# Substitutions in a minibinder against CutA1

The binder covers two adjoining surfaces of CutA1, the divalent ion tolerance protein. One is a helix with an acidic end and a small hydrophobic patch at its middle. The other is the loop that follows it, together with nearby strands bearing aromatic and acidic side chains.

Target sequence: MNDECDGKGGAVVILSTAPASEAGDLARYLVERHLAACVNVIPVQSFYRWEGTVHHEPEELLIIKTTADLTEQITVAICSHHSYQVPEVIALPIIGGSVPYLDWVREMTGEPPV

Starting binder, 68 residues: RPGRRISLRQQHEIAMNLSARLIAELRREAADGSVSDGERENLLELARGLEELRPILTAEYREAMARQ

Predicted starting complex, target first:
């Protein structure tokens, strides 16, 4: 029995935020390293408490489509490329979707095809 | 965000410390007698992926420092 599908885990969405000056380069990096199949980058307004004060500023949200087994590698890669002390990295399971798209996500992540 | 920014060296140190902790945790869990053989193999594969990422990130860090 071939269990390679279980080796990657399910498809997940990872959410991360970055300054506009960094988001595009980070998105490109993740796709080029085969850590993500696809990354959407959209402008957001962020509200957060930091060092005792509530901040409000524009950022960009990265919507990262990948597999569960890459969550740790993506987190480490983001920490290496973000200028934030506490980078936002949140993984959510994809509980369903179009089969061809989800198959594509699994195919495009991890080791490149031969 | 002046109060939230960290240097390239701090970014690299955080990534290296985090990856080292994750590798150790994955290997410790793989050695746990309660995991299946398939799960053990997956945990070790994840640890190897992190081990392979570390020299790549170090090379990228050194190139970034040289550009400063």
């Amino acid at each position: 029995m071939n269990d390679e599908c279980d080796g990657k885990g399910g498809a997940v969405v990872i959410l991360s935020t970055a300054p506009a000056s960094e988001a595009g380069d980070l998105a490109r990096y993740l796709v080029e390293r085969h850590l993500a199949a696809c990354v959407n980058v959209i402008p957001v307004q962020s509200f957060y408490r930091w060092e005792g004060t509530v901040h409000h500023e524009p950022e960009e949200l990265l919507i990262i489509k990948t597999t569960a087994d890459l969550t740790e590698q993506i987190t480490v890669a983001i920490c290496s490329h973000h200028s934030y002390q506490v980078p936002e990295v949140i993984a959510l399971p994809i509980i369903g979707g179009s089969v061809p798209y989800l198959d594509w996500v699994r195919e495009m992540t991890g080791e490149p095809p031969v | 965000r002046p109060g939230r920014r960290i240097s390239l060296r701090q970014q690299h140190e955080i990534a290296m410390n985090l990856s080292a902790r994750l590798i150790a945790e994955l290997r410790r869990e793989a050695a746990d007698g309660s995991v299946s053989d398939g799960e053990r193999e997956n945990l070790l594969e994840l640890a190897r992926g992190l081990e392979e990422l570390r020299p790549i990130l170090t090379a990228e860090y050194r190139e970034a420092m040289a550009r400063q």

The binder's two helices lie against the target helix from Asp69 to Ser80, while its N-terminal loop forms backbone hydrogen bonds with target Ser83 and Gln85. All structures and binding changes here come from computational prediction, not measurement. Each variant adds substitutions to the current lead, the best binder so far, and is compared with it.

## 1. Leu26Arg and Glu45Arg

Neither Leu26, in the binder's first helix, nor Glu45, in its second, keeps a consistent contact with the target. With Leu26Arg and Glu45Arg, the complex is predicted to form far more readily, and this variant becomes the current lead.

Arg26 makes a salt bridge with target Glu72. Arg45 makes one with target Asp69 and hydrogen-bonds to the backbone of target Gly7, while binder Arg5 loses its bridge to target Glu22. Matching the acidic patch with positive charge probably explains the gain, though the two contributions cannot be separated here.

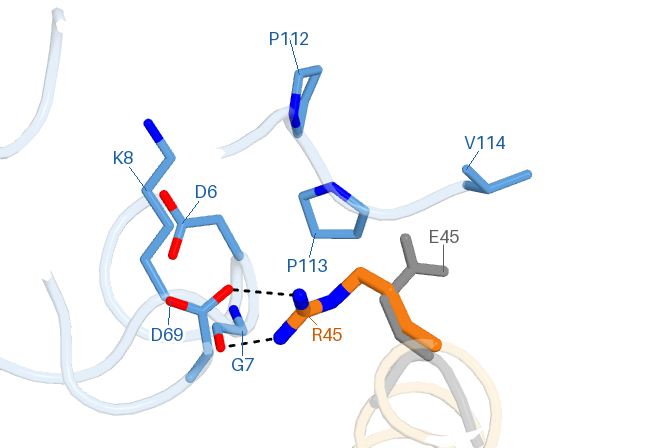
Glu45Arg, with the old side chain in gray, the new one in orange and target residues, including Gly7 and Asp69, in blue. Throughout, dashed lines are the polar contacts of just the one model drawn; the text goes by what most predictions agree on, which may be fewer bonds.

## 2. Arg4Ala and Gln11Ser

Binder loop residue Arg4 pairs its backbone with that of target Gln85, and Gln11, in the first helix, rests against target Ser80, His82 and Ser83. Together, Arg4Ala and Gln11Ser hardly move predicted binding, so the lead stands.

Ala4 keeps the backbone bond, which needs no particular side chain. Ser11 exchanges packing for a hydrogen bond to the backbone of target His82, possibly an even trade.

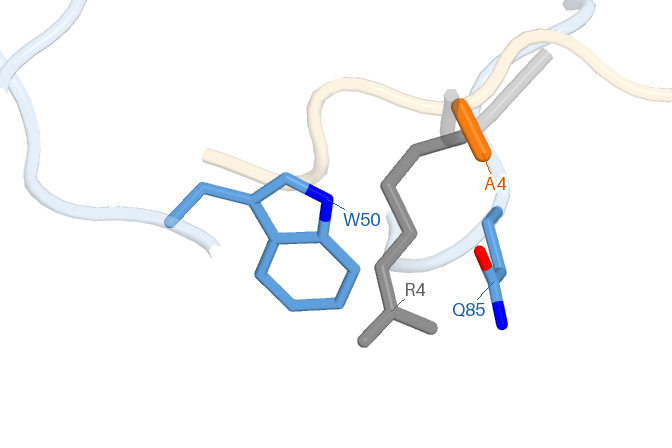
Arg4Ala beside target Trp50 and Gln85.

## 3. Arg5Ile and Gly49His

Arg5, in the binder loop, lies against target Pro19, Ser83 and Tyr84 and hydrogen-bonds to that serine. Gly49, in the second helix, only grazes target Gln73. Combining Arg5Ile with Gly49His weakens predicted binding, and neither is kept.

Ile5 loses the proline contact and the hydrogen bond, while His49 settles against target Gln73. A β-branched residue may suit the loop poorly, or the histidine ring may be awkward between the helices.

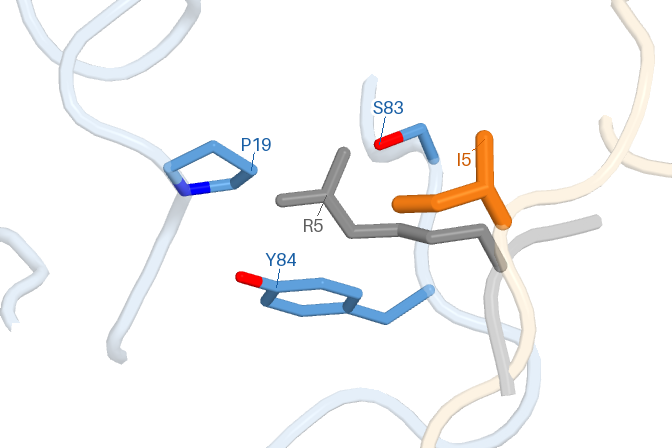
Arg5Ile with target Pro19, Ser83 and Tyr84.

## 4. Arg1Pro and Ser19Ala

At the binder's N-terminus, Arg1 touches target Tyr48 and Tyr84 and forms salt bridges with target Glu57 and Glu59. Ser19, in the first helix, meets target Val76. The predicted binding verdict on Arg1Pro with Ser19Ala is steady, leaving the lead in place.

Pro1 gives up the salt bridges but contacts target Glu59 and Tyr84, and binder Pro2 picks up target Tyr48. Ala19 still meets the valine. The terminal salt bridges appear replaceable.

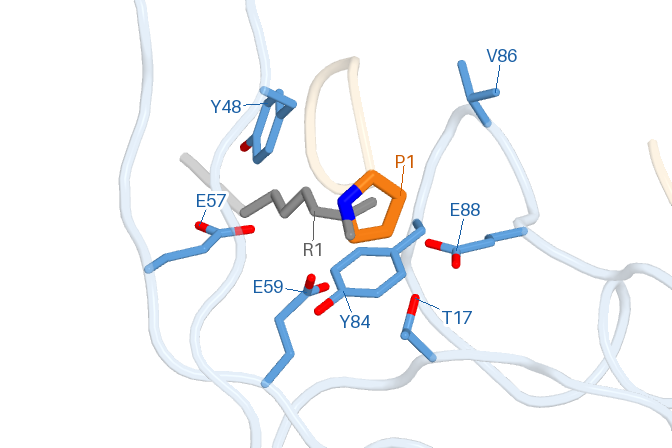
Arg1Pro near target Tyr48, Glu57, Glu59 and Tyr84, with the old binder overlaid on the new pose.

## 5. Leu57Ser and Glu60Leu

In the binder's second helix, Leu57 leans on target Ser80, while Glu60 hydrogen-bonds to target Tyr29 and His81. With Leu57Ser and Glu60Leu, computed binding goes down sharply, and the pair is dropped.

Ser57 hydrogen-bonds to target Ser80, and Leu60 touches target His81 but cannot make the glutamate's hydrogen bonds. Binder Arg1, Ile6 and Gln11 also lose some packing. The cost could come from removing a polar anchor, a hydrophobic contact or both.

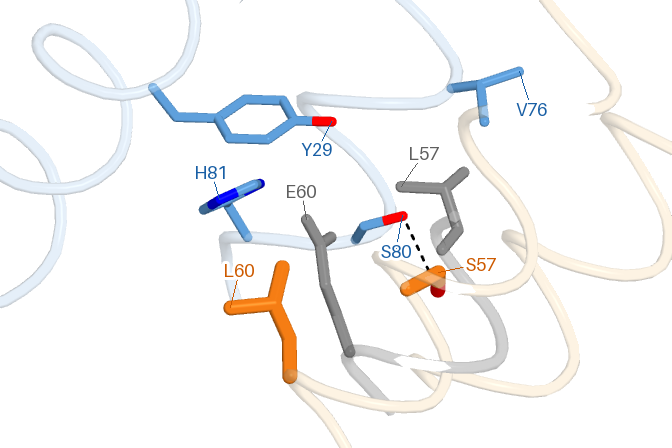
Leu57Ser and Glu60Leu with target Tyr29, Val76, Ser80 and His81.

## 6. Arg4Leu and Arg48Thr

Binder Arg4 holds target Gln85 through its backbone, whereas Arg48, in the second helix, has no regular partner. After Arg4Leu and Arg48Thr, the complex is expected to form about as readily, and the lead is retained.

Leu4 only brushes target Trp50 and the stretch from Ser83 to Gln85, and Thr48 stays out of contact. Neither arginine side chain seems to contribute much.

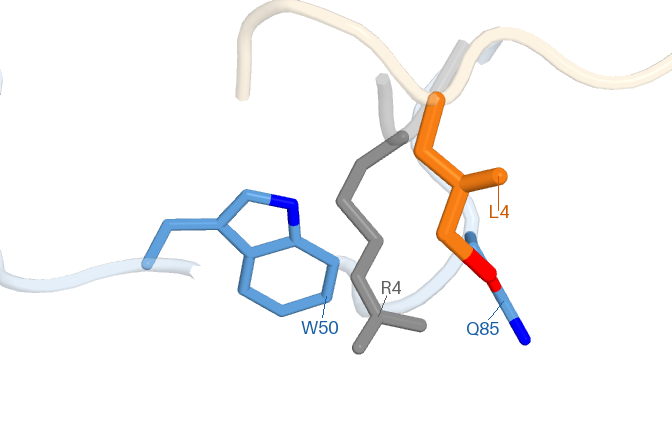
Arg4Leu beside target Trp50 and Gln85.

## 7. Asn42Tyr and Gly49Asn

From the binder's second helix, Asn42 just reaches target Gly7, and Gly49 just reaches target Gln73. Asn42Tyr with Gly49Asn makes little difference to modelled binding, and the pair is not carried forward.

Tyr42 lies against target Lys8 and Asp69, and Asn49 against target Gln73. Binder Arg45 stops packing against that aspartate, so contacts may simply be redistributed at the rim.

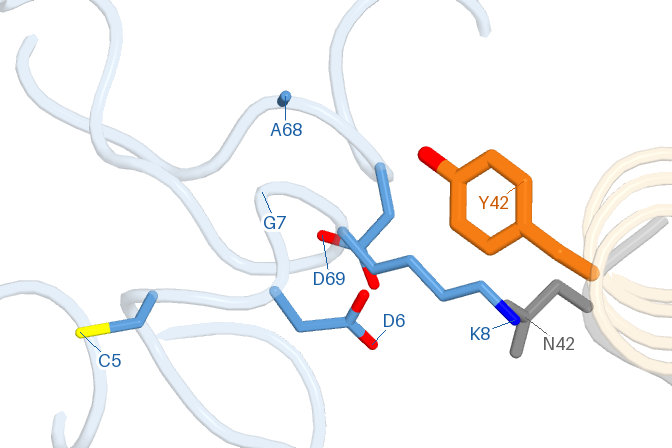
Asn42Tyr among target residues including Gly7, Lys8 and Asp69.

## 8. Arg1Asn and Ile6His

Binder Arg1 bridges to target Glu57 and Glu59. Further along the loop, Ile6 covers target Ser83, Tyr84 and Gln85 and shares a backbone bond with the serine. Arg1Asn and Ile6His leave predicted binding essentially unchanged, so the lead stays.

Asn1 uses its backbone to hydrogen-bond to target Tyr48, Glu57 and Glu59. His6 keeps its backbone bond but packs only against target Gln85. Main-chain bonding may be what lets this loop tolerate different side chains.

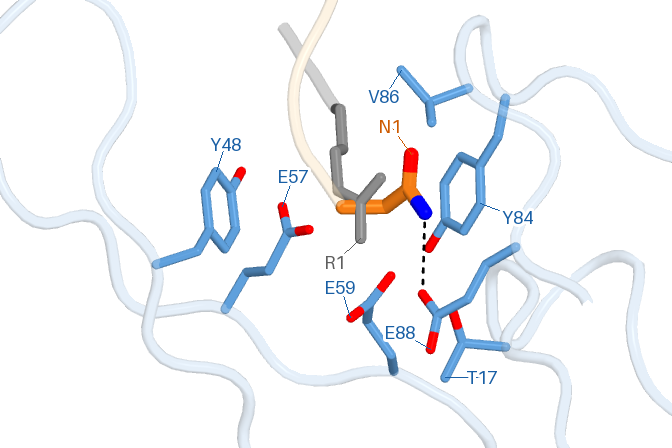
Arg1Asn near target Tyr48, Glu57, Glu59 and Tyr84, with the old binder overlaid on the new pose.

## 9. Arg1Gln and Arg26Leu

Both binder arginines pair with target glutamates: Arg1 with Glu57 and Glu59, and Arg26 with Glu72. For Arg1Gln with Arg26Leu, the computed verdict is worse binding, and the lead keeps both arginines.

Gln1 makes hydrogen bonds to target residues including Thr17 and His82. Leu26 finds no lasting partner, and binder Glu60 loses its bond to target His81. Because variants 4 and 8 tolerate replacing Arg1, losing the Arg26 salt bridge is the likelier cause.

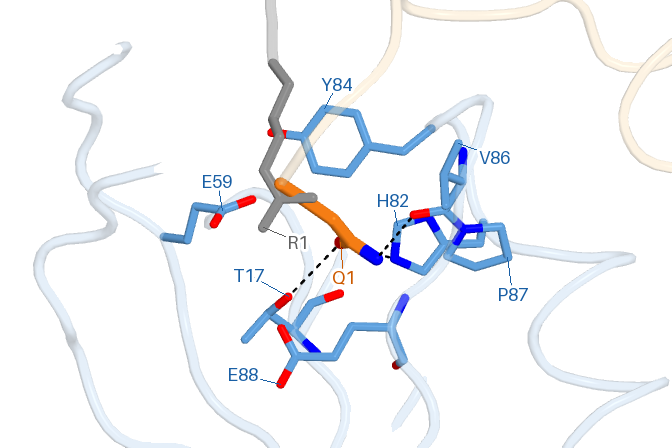
Arg1Gln near target Thr17, Glu59, His82 and Tyr84, with the old binder overlaid on the new pose.

## 10. Arg48Phe and Glu60Val

Binder Arg48 makes no persistent contact, while Glu60 hydrogen-bonds to target Tyr29 and His81. Predicted binding falls steeply with Arg48Phe and Glu60Val, and both are discarded.

Phe48 is also unengaged. Val60 loses the hydrogen bonds and scarcely reaches the tyrosine, and binder Arg1 and Arg5 shed contacts. As in variant 5, removal of the glutamate is a plausible cause, perhaps compounded by valine's low helix propensity.

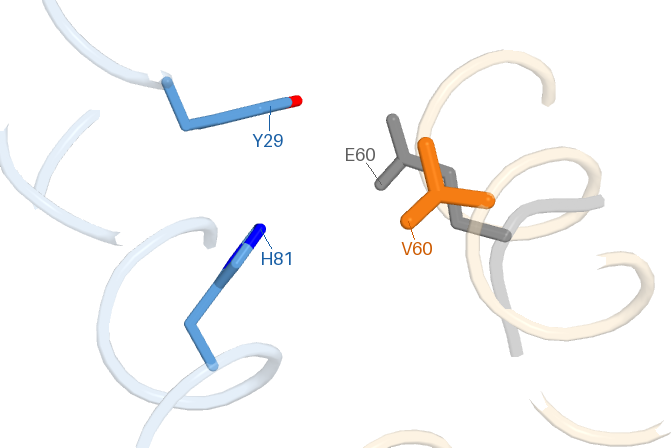
Glu60Val with target Tyr29 and His81.

## 11. Arg5Tyr and Glu41Trp

Binder Arg5 sits against target Pro19, Ser83 and Tyr84, and Glu41, in the second helix, has no stable contact. With Arg5Tyr and Glu41Trp, the complex is predicted to form about as readily as before, so the lead holds.

Tyr5 preserves the packing without the hydrogen bond to target Ser83, suggesting that this side-chain bond is dispensable. Trp41 merely skims target Gly7.

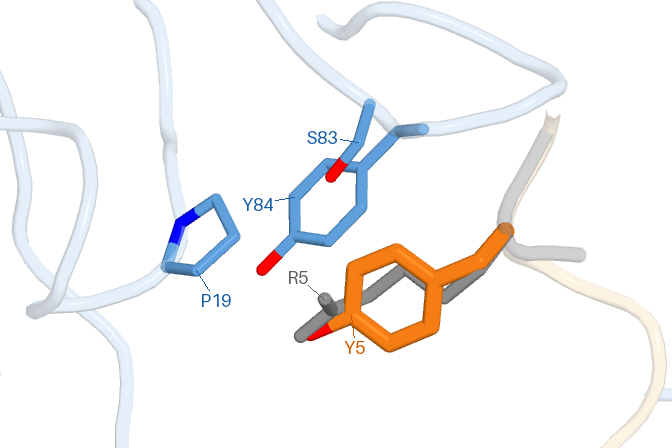
Arg5Tyr with target Pro19, Ser83 and Tyr84.

## 12. Arg5Met and Glu41Met

The same binder positions change here: Arg5, against target Pro19, Ser83 and Tyr84, and the unengaged Glu41. Arg5Met and Glu41Met do not appreciably shift computed binding and are not adopted.

Met41 stays free, and Met5 touches only target Ser83 and Tyr84. Ile5 has those same partners in variant 3, so the lost proline contact and hydrogen bond are unlikely to explain that variant's decline alone.

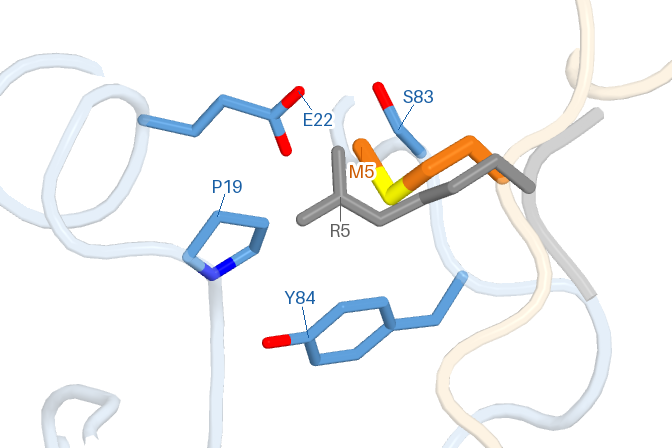
Arg5Met with target Pro19, Glu22, Ser83 and Tyr84.

## 13. Asn42Asp and Leu50Phe

In the binder's second helix, Asn42 lightly touches target Gly7, and Leu50 nestles against target Glu72 and Gln73. Asn42Asp with Leu50Phe greatly weakens predicted binding, and the lead is unchanged.

The complex has no reliably predicted arrangement, so contacts cannot explain the result. Phenylalanine may be too bulky between the helices, or aspartate may be repelled by the target's acidic patch.

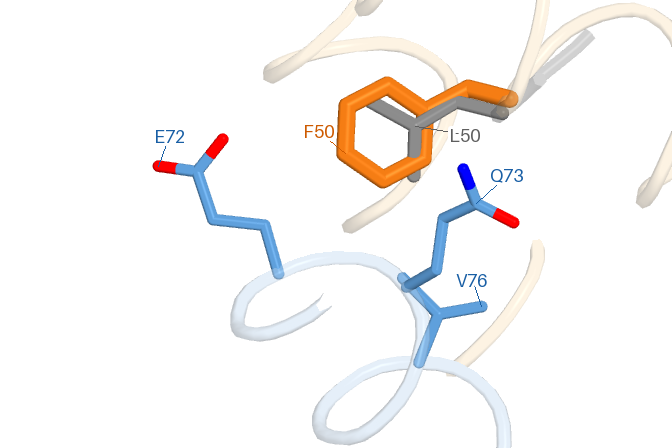
Leu50Phe with target Glu72, Gln73 and Val76.

## 14. Arg4Trp and Glu60Tyr

Binder Arg4 bonds to the backbone of target Gln85, and Glu60 to target Tyr29 and His81. The modelled verdict on Arg4Trp with Glu60Tyr is poorer binding, so neither is kept.

Trp4 retains the backbone bond and adds packing against target Tyr48, Trp50 and Val86. Tyr60 touches target His81 without the hydrogen bonds. Their loss probably outweighs anything the tryptophan adds.

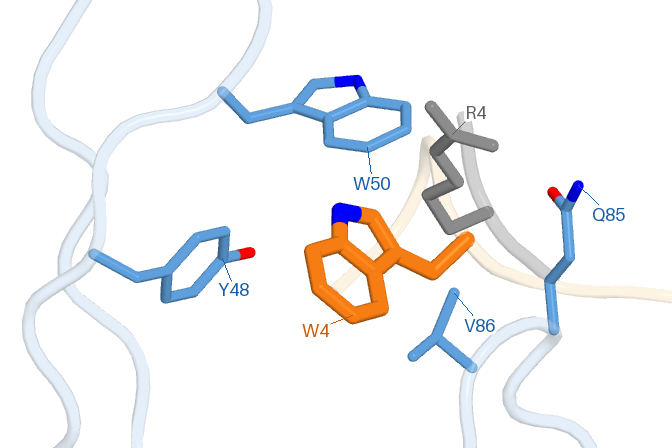
Arg4Trp with target Tyr48, Trp50, Gln85 and Val86.

## 15. Arg4Gln and Leu46Phe

Binder Arg4 pairs with the backbone of target Gln85, and Leu46, in the second helix, rests on target Asp69. Expected binding goes down with Arg4Gln and Leu46Phe, and the lead stands.

Gln4 keeps the backbone bond and touches target Trp50. Phe46 still meets the aspartate, but binder Arg45 loses its packing there and Arg1 its bridge to target Glu57. Given the tolerance of position 4, a large nonpolar ring at the acidic patch is the likelier problem.

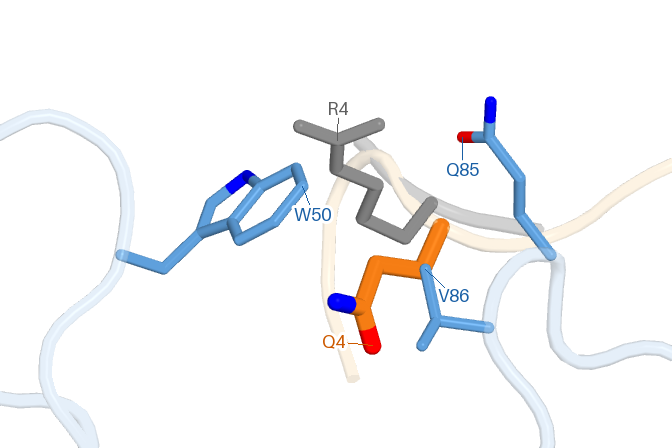
Arg4Gln with target Trp50, Gln85 and Val86.

## 16. Arg4Leu and Glu41Met

Binder Arg4 contributes its backbone bond to target Gln85, while Glu41 has no regular partner. After Arg4Leu and Glu41Met, the complex is predicted to form about as readily, and the lead remains.

Leu4 makes only glancing contact with target Ser83 through Gln85, and Met41 makes none that lasts. This agrees with variants 6 and 12 and suggests that both positions are permissive.

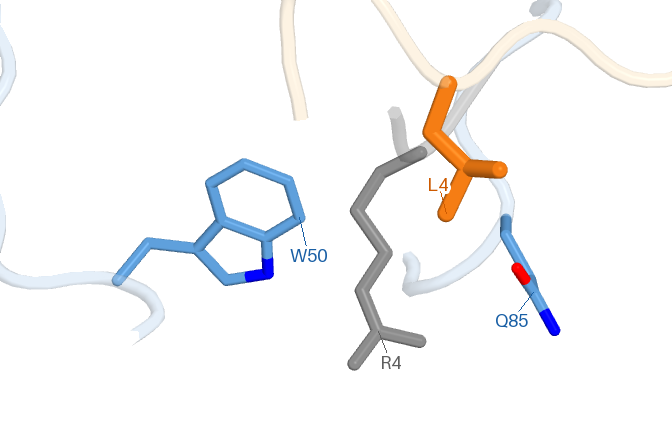
Arg4Leu next to target Trp50 and Gln85.

## 17. Arg4Ala and Leu46Arg

Binder Arg4 shares a backbone bond with target Gln85, and Leu46 lies against target Asp69. Arg4Ala with Leu46Arg improves predicted binding, and this variant becomes the current lead.

Ala4 preserves the backbone pairing. Arg46 keeps the aspartate contact and adds a salt bridge to target Glu72, although binder Arg1 and Arg45 lose the same contacts as in variant 15. Arg4Ala also appears in the neutral variant 2, so the new charge pair is the probable source of the gain. Arginine can pack with its long chain while supplying a charge that leucine and phenylalanine lack.

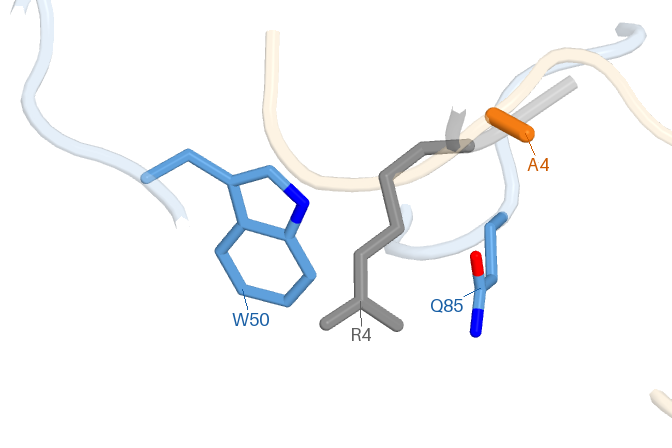
Arg4Ala next to target Trp50 and Gln85.

## What the predictions favor

Variant 17 is the best design overall. It carries Arg4Ala, Leu26Arg, Glu45Arg and Leu46Arg, has a confidently modelled interface and is predicted to bind far better than the start.

Final sequence: RPGARISLRQQHEIAMNLSARLIAERRREAADGSVSDGERENLLRRARGLEELRPILTAEYREAMARQ

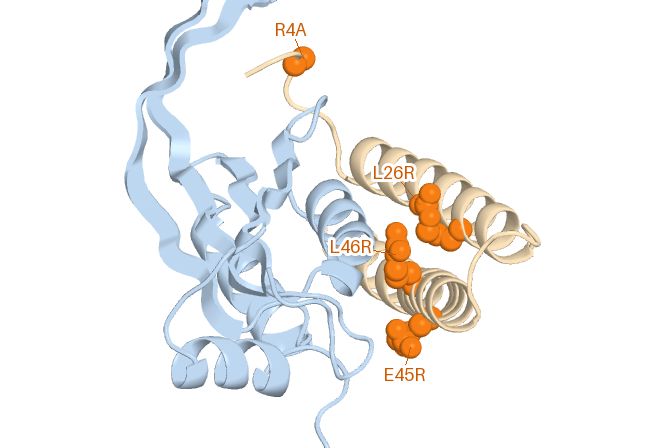
The final complex, with the target in pale blue, the binder in pale orange and side chains that differ from the start as orange spheres.

The predictions favor long, positively charged side chains at binder positions 26, 45 and 46, facing target Asp69 and Glu72. They also favor glutamate at binder position 60, hydrogen-bonded to target Tyr29 and His81. Every variant replacing it fares worse, though each carries a second substitution.

Between these polar anchors, binder Ile14, Ala15, Leu18, Leu22, Leu50, Leu53 and Leu57 form an aliphatic face against the target helix around Val76; most are not varied here. The binder loop pairs through the backbone at positions 4 and 6 with target Gln85 and Ser83. Positions 1, 4 and 5 accept several side chains without predicted gain.

Beyond keeping Glu60 and the arginines at the acidic patch, the paired results argue against phenylalanine at binder position 46 or 50, aspartate at 42, serine at 57, and isoleucine at 5 combined with histidine at 49. Against this surface, the predictions favor matched charges and preserved hydrogen bonds over added bulk.